Minibinder designs against a Streptomycetaceae DUF6879 protein

The target was a DUF6879 domain-containing protein from Streptomycetaceae. Its site comprised a helix near the N-terminus, two strands and neighbouring loops, a surface rich in acidic residues with some arginines and hydrophobic side chains among them.

Target sequence: MELISGAERNQLFESVERDAFHLELRDDYSVPDEDSPFTSWLRGENVDYSYMAPWTRLVRRVTSEGRTVRRVRVVTEPPSPYIRWEHATTRLNEEAGEDIRWLPRHLLPADAALPVGGNDWWLFDDRLLAVGHFDNDGRVLGSELVEEPETVAACVRLRHRLWAAAVPHRDYRLS

Starting binder, a helical protein of 68 residues: MTAQRRLALKARRAGMSARQIIKVMRDAKKDVKENGGTKEAVEYMKKILRDAGIADEVIEDYLAEISE

Folding the sequences together gives this model.
Amino acid sequence: MELISGAERNQLFESVERDAFHLELRDDYSVPDEDSPFTSWLRGENVDYSYMAPWTRLVRRVTSEGRTVRRVRVVTEPPSPYIRWEHATTRLNEEAGEDIRWLPRHLLPADAALPVGGNDWWLFDDRLLAVGHFDNDGRVLGSELVEEPETVAACVRLRHRLWAAAVPHRDYRLS
Amino acid sequence: MTAQRRLALKARRAGMSARQIIKVMRDAKKDVKENGGTKEAVEYMKKILRDAGIADEVIEDYLAEISE
């Protein structure tokens, strides 16, 4: 299985015509660019958010042209320290134009099949998946491109269900 | 709109797969950066894109952008 890099995955946003949707299924991720800012945040120190600028610049460009970028973050409650950090930074994603919702894991529909297993994925224009592969520590290994119609259609149906069930960021309170 | 976005969007609309677009643009960018565009990758990208119907102006704008 050949994986594309994060930079290559981000190139896919250049051809988005309508919508990019992300399903996030982990309670933690190992993101090297977050090591210093996350540590500062845990200590109650001022946090340098400049690491987000390449991503937020891309998203502003995409969303200012009338396309949507959406996420559902499926999380275990009570939230892990990483999810608390992610929640605290989410307003920056929203300011760039992302529409982000939260779904407690115990509220996943009982009959929801995960078409690509427990992996996170981006779905572009209802026709292309970038399936995230992670090591045991939550560090991304890369993305697998999937265009197989049956799998894409299953992810489209799952997105519709999860989006409808998930709570908008502004309404989601941490316990 | 960046030249990269314009090229990628037109290539997808012309029916090229996401994998093919990523590969030809990545290889051409590497050739430009490392070799000044003198290896096969730039010419291959031009051929594939022209065969897909992409206008020369769009291709050349991308090449100019990655040469900066």

All structures were computed rather than measured, as was every verdict on whether binding strengthened, weakened or held. Each design was made from, and compared with, the parent sequence, meaning the best one up to that point. Mutations always refer to the binder.

1. R5->D/R13->N/R19->K decreased predicted affinity sharply. In the binder's first helix, R5 had hydrogen-bonded to the backbone of target F13, E14 and V16 and formed a salt bridge with E65, while binder R13 had paired with target E17. The mutant could not be placed reliably. Aspartate probably suited the backbone carbonyls and nearby acids poorly, though its effect was not isolated.

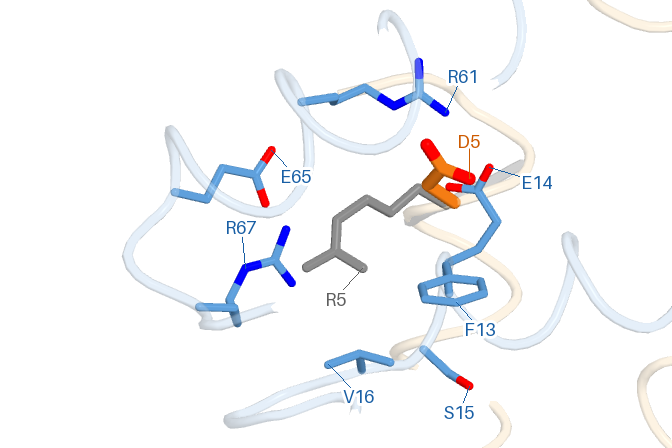
R5->D overlaid on the parent's pose, with the old side chain gray, the new one orange and target residues, including F13, E14, V16 and E65, blue. These views use one predicted model apiece and draw its polar contacts as dashes; the text counts only contacts that most of the models share.

2. R5->D/A8->L was predicted to be very harmful. Binder R5 and A8 had both rested against target E14, and no dependable binding mode remained. Aspartate lacked arginine's hydrogen-bond donors, and leucine may have crowded a close contact.

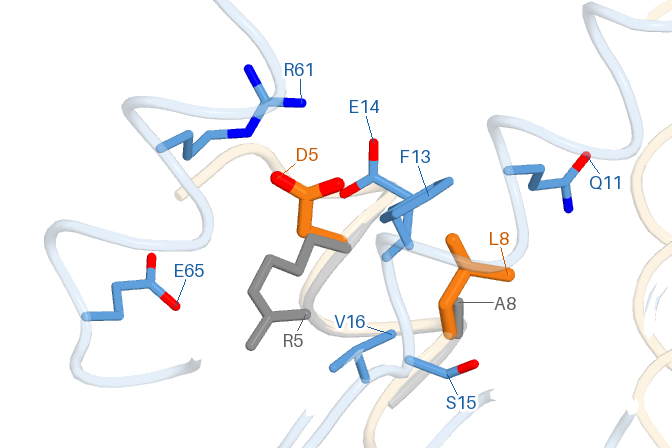
R5->D/A8->L overlaid on the parent's pose, near target Q11, E14, S15 and V16.

3. With L9->E/A18->H, predicted affinity fell steeply. Binder L9 had lain against target S15 and E17, and binder A18, in the second helix, against target L128. The new complex was too uncertain to read, but an acid beside E17 or a bulky polar ring against L128 could each have been responsible.

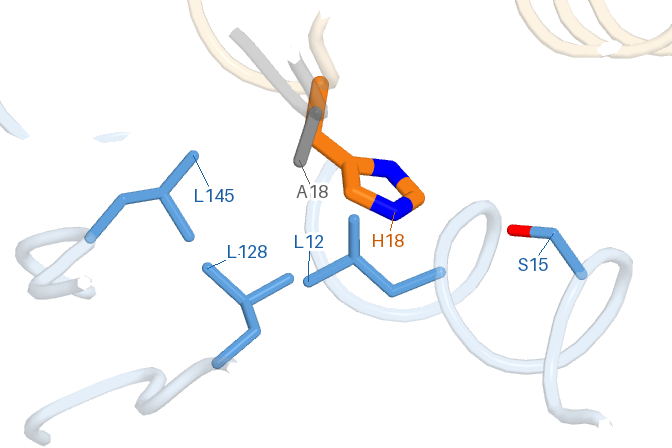
A18->H among target L12, S15, L128 and L145.

4. R12->H/R19->F brought a large decrease in predicted affinity. Binder R12 had touched target S15 and R127 and formed a salt bridge with E147, which a shorter, mostly neutral histidine would struggle to replace. Without a trustworthy model of the complex, the phenylalanine's contribution remained unknown.

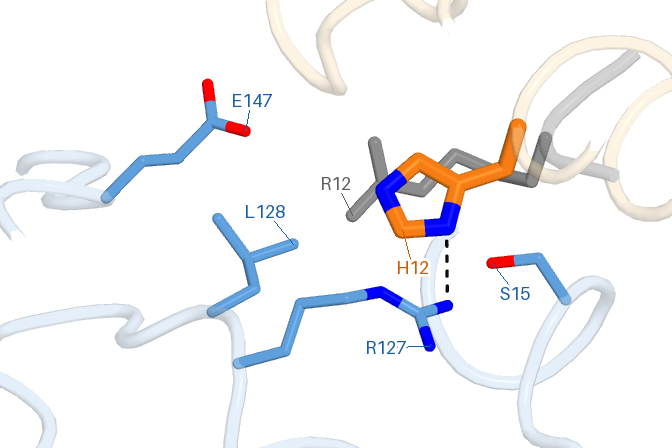
R12->H beside target S15, R127, L128 and E147.

5. R5->H/R19->Y was predicted to do substantial harm. The binder found no convincing placement. Since its R5 had made backbone hydrogen bonds whereas its R19 had only grazed target E2 and L145, position 5 was the likelier cause.

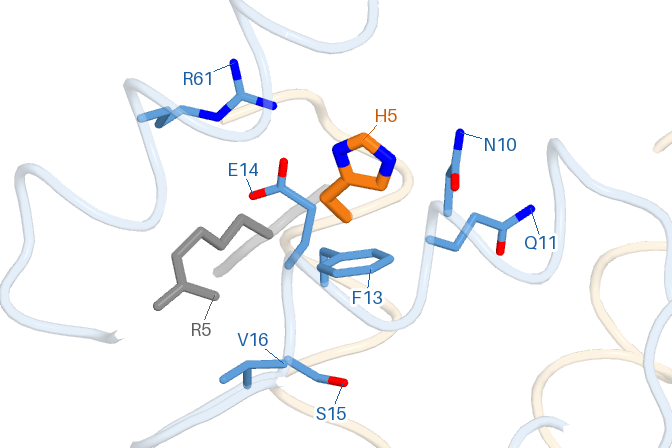
R5->H near target F13, E14, S15 and V16.

6. R13->H/R19->Y/R26->S increased predicted affinity, and this design became the parent sequence. Binder Y19 packed against target M1, I4 and L145, where arginine had made little contact. Binder H13 and S26 replaced salt bridges with hydrogen bonds to target E17 and E8, respectively. Target E8 also gained a salt bridge from binder K23, although the binder's acidic D27 came close too. Covering hydrophobic surface with an aromatic ring plausibly helped, but none of these mutations was tested alone.

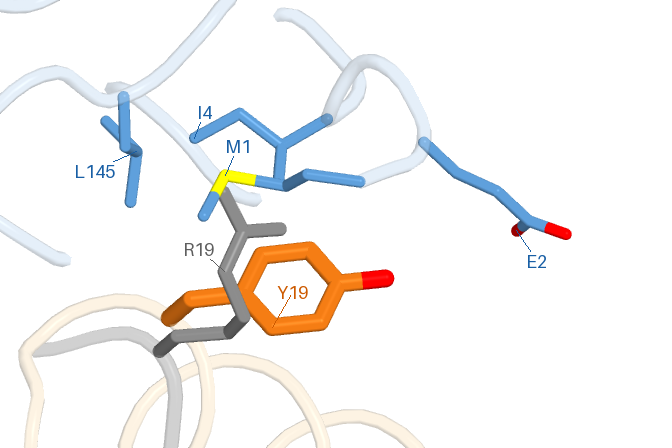
R19->Y with target M1, E2, I4 and L145.

7. I22->M lowered predicted affinity. Methionine kept isoleucine's contacts with target E8, Q11 and L12 and added I4. Despite some gains along the first helix, binder R12 lost its salt bridge to target E147 and binder A18 left target L128. The longer side chain may have shifted how the binder sat.

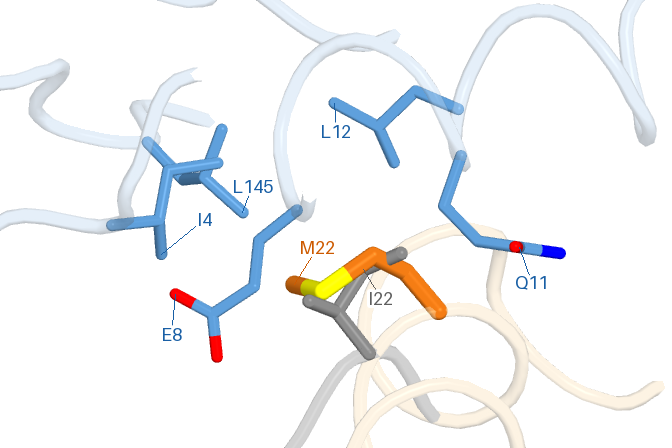
I22->M among target I4, E8, Q11 and L12.

8. For R5->Q/I22->H, the prediction was a severe loss of affinity. No reliable arrangement emerged. Glutamine removed the charge from a side chain that had bonded to the backbone of target E14 and V16, and histidine put a polar ring where isoleucine had met target L12. Either could have been costly.

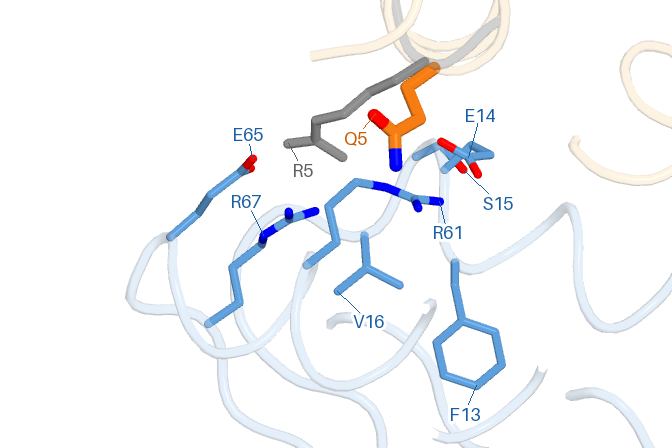
R5->Q overlaid on the parent's pose, near target E14, V16, E65 and R67.

9. R5->D/Y19->I was predicted to be strongly harmful. The mutations removed both the arginine that held the target backbone and the ring that covered target M1, I4 and L145. The binder's position became uncertain, and the two effects could not be separated.

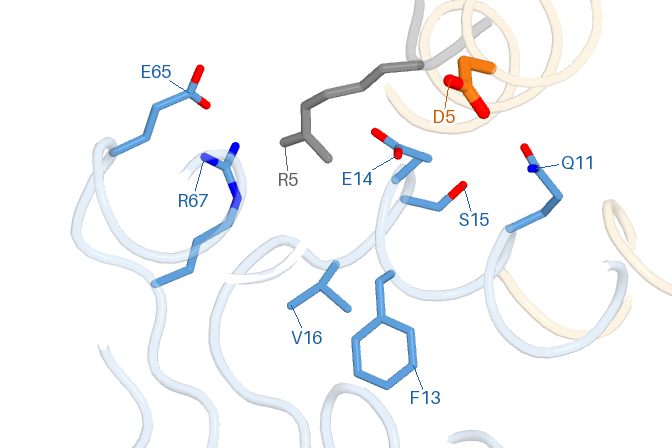
R5->D beside target F13, E14, V16 and E65.

10. R5->K alone greatly decreased predicted affinity. Lysine preserved the positive charge, yet no credible complex was obtained. This suggested that the backbone of target E14 and V16 needed arginine's flat guanidinium group, which reaches farther and can donate hydrogen bonds to separate carbonyls.

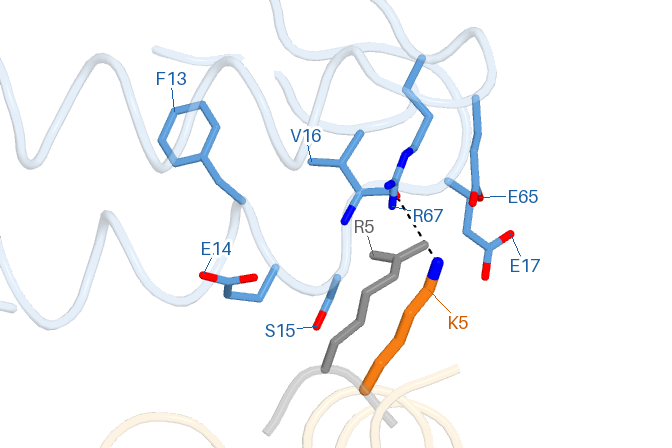
R5->K with target E14, V16, E17 and E65.

11. I22->V was predicted to be helpful and was carried into the parent sequence. Valine still touched target E8 and L12 but exchanged Q11 for I4, while binder S26 lost its hydrogen bond to target E8. These contacts did not clearly explain the gain; a smaller branched side chain may simply have fitted the target helix more easily.

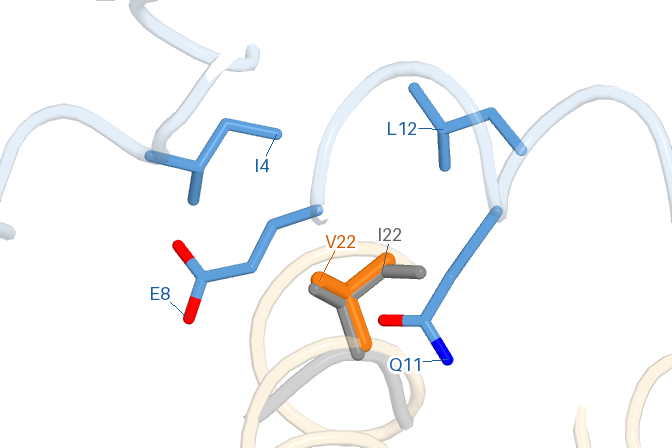
I22->V against target I4, E8, Q11 and L12.

12. After R5->H/V22->Q, predicted affinity dropped far below that of the parent sequence. The model gave no secure placement. Besides losing the arginine, the binder now carried a longer, polar amide where valine had met target I4, E8 and L12, which may have added to the damage.

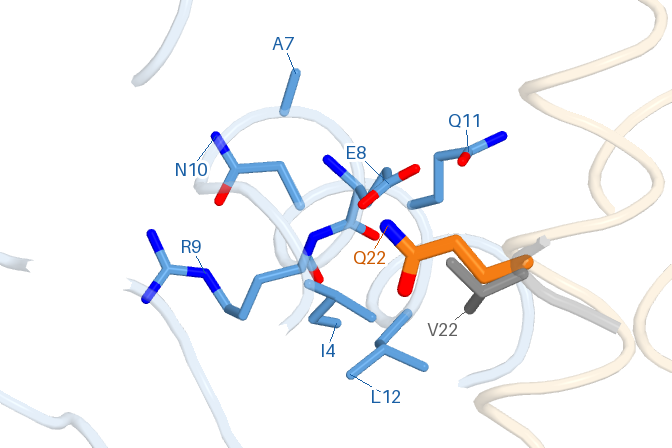
V22->Q overlaid on the parent's pose, near target I4, E8, Q11 and L12.

13. S26->R/I59->L raised predicted affinity, and both mutations entered the parent sequence. Serine had only brushed target E8 and Q11, whereas the restored arginine formed salt bridges with E2 and E8. Binder Q4 and A8 gained contacts with target E14, while binder K23 lost its bridge to target E8 and binder V22 left target L12. Position 59, in the fourth helix, had no steady target contact before or after. The arginine was thus the more apparent explanation, although leucine could have acted through the fold.

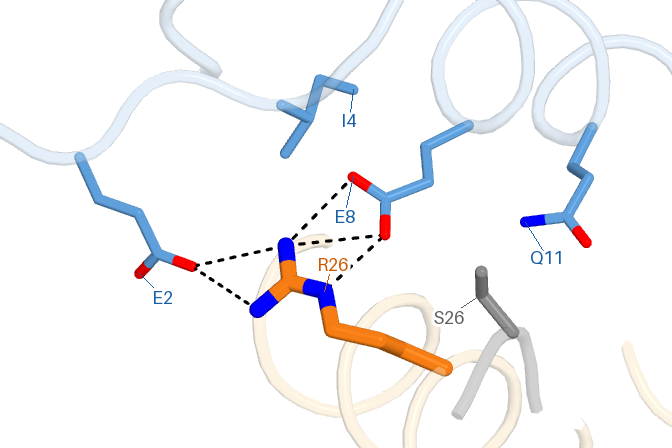
S26->R with target E2, I4, E8 and Q11.

14. V22->M caused a large fall in predicted affinity. Valine had touched only target E8, and methionine also reached I4 and L12, but binder Y19 lost its contact with target I4. As in design 7, methionine appeared to gain its own contacts at the expense of others.

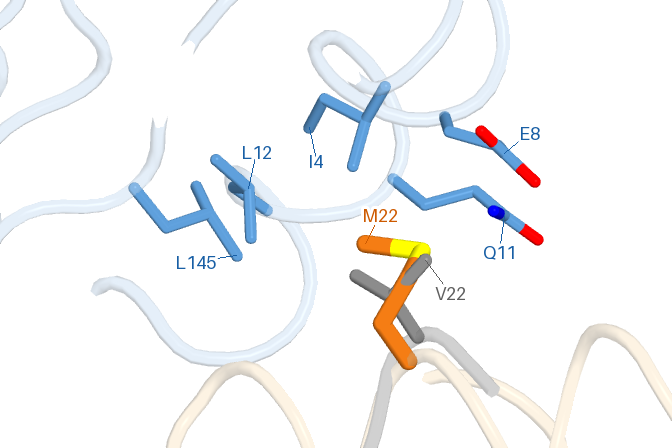
V22->M among target I4, E8, L12 and L145.

15. R5->H by itself was predicted to be highly harmful. Histidine kept the packing and backbone hydrogen bond at target E14 but lost the bond to V16. Binder Q4 also lost its hydrogen bond to target E14, and binder A8 its contact with target S15. The shorter ring apparently could not span the backbone as arginine had.

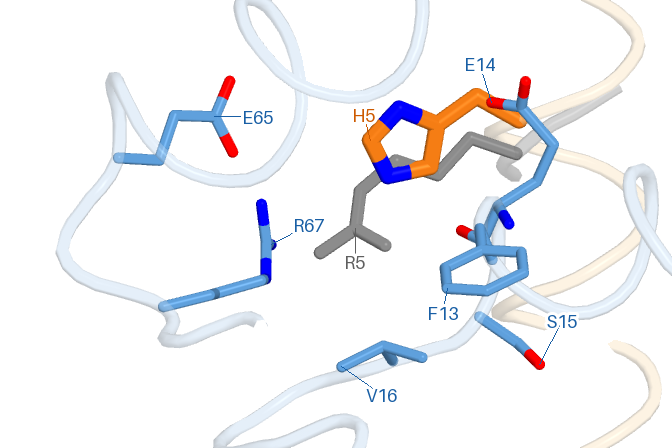
R5->H beside target E14, S15, V16 and R67.

Design 13 was the best overall, with a confidently modelled interface and a far better binding prediction than the starting sequence. It carried R13->H/R19->Y/I22->V/I59->L, position 26 having returned to arginine.

Final sequence: MTAQRRLALKARHAGMSAYQIVKVMRDAKKDVKENGGTKEAVEYMKKILRDAGIADEVLEDYLAEISE

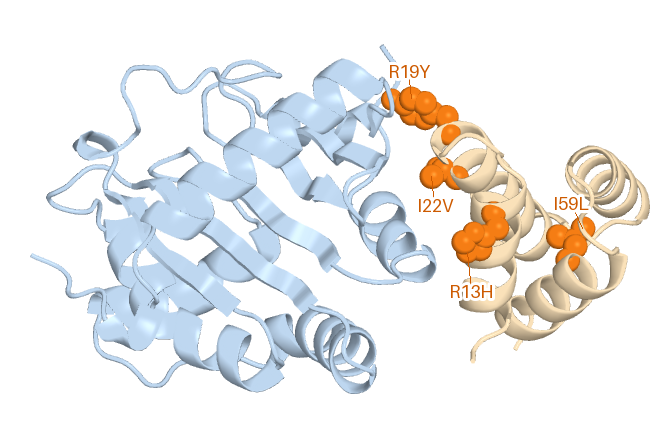
The final complex, with the target pale blue, the binder pale orange and side chains that differ from the start shown as orange spheres.

The predictions most clearly favored arginine at binder position 5, hydrogen-bonded to the backbone of target E14 and V16. Every design that replaced it fared far worse, even with lysine. Along the same helix, the favored binder placed Q4, a small A8 and an aliphatic L9 against the target stretch from E14 to E17. Its R12 formed salt bridges with target E17 and D125, and its H13 hydrogen-bonded to target E17.

On the second helix, the predictions favored a small A18 against target L128, an aromatic Y19 over target I4 and L145, a compact valine at 22, and an arginine at 26 reaching target E2 and E8. Only positions 5 and 22 were mutated singly, so the other preferences were less certain. The predictions argued against replacing binder R5 or putting methionine at 22 and, more tentatively, against bulk at 8 or 18, an acid at 9, histidine at 12 and polar side chains at 22.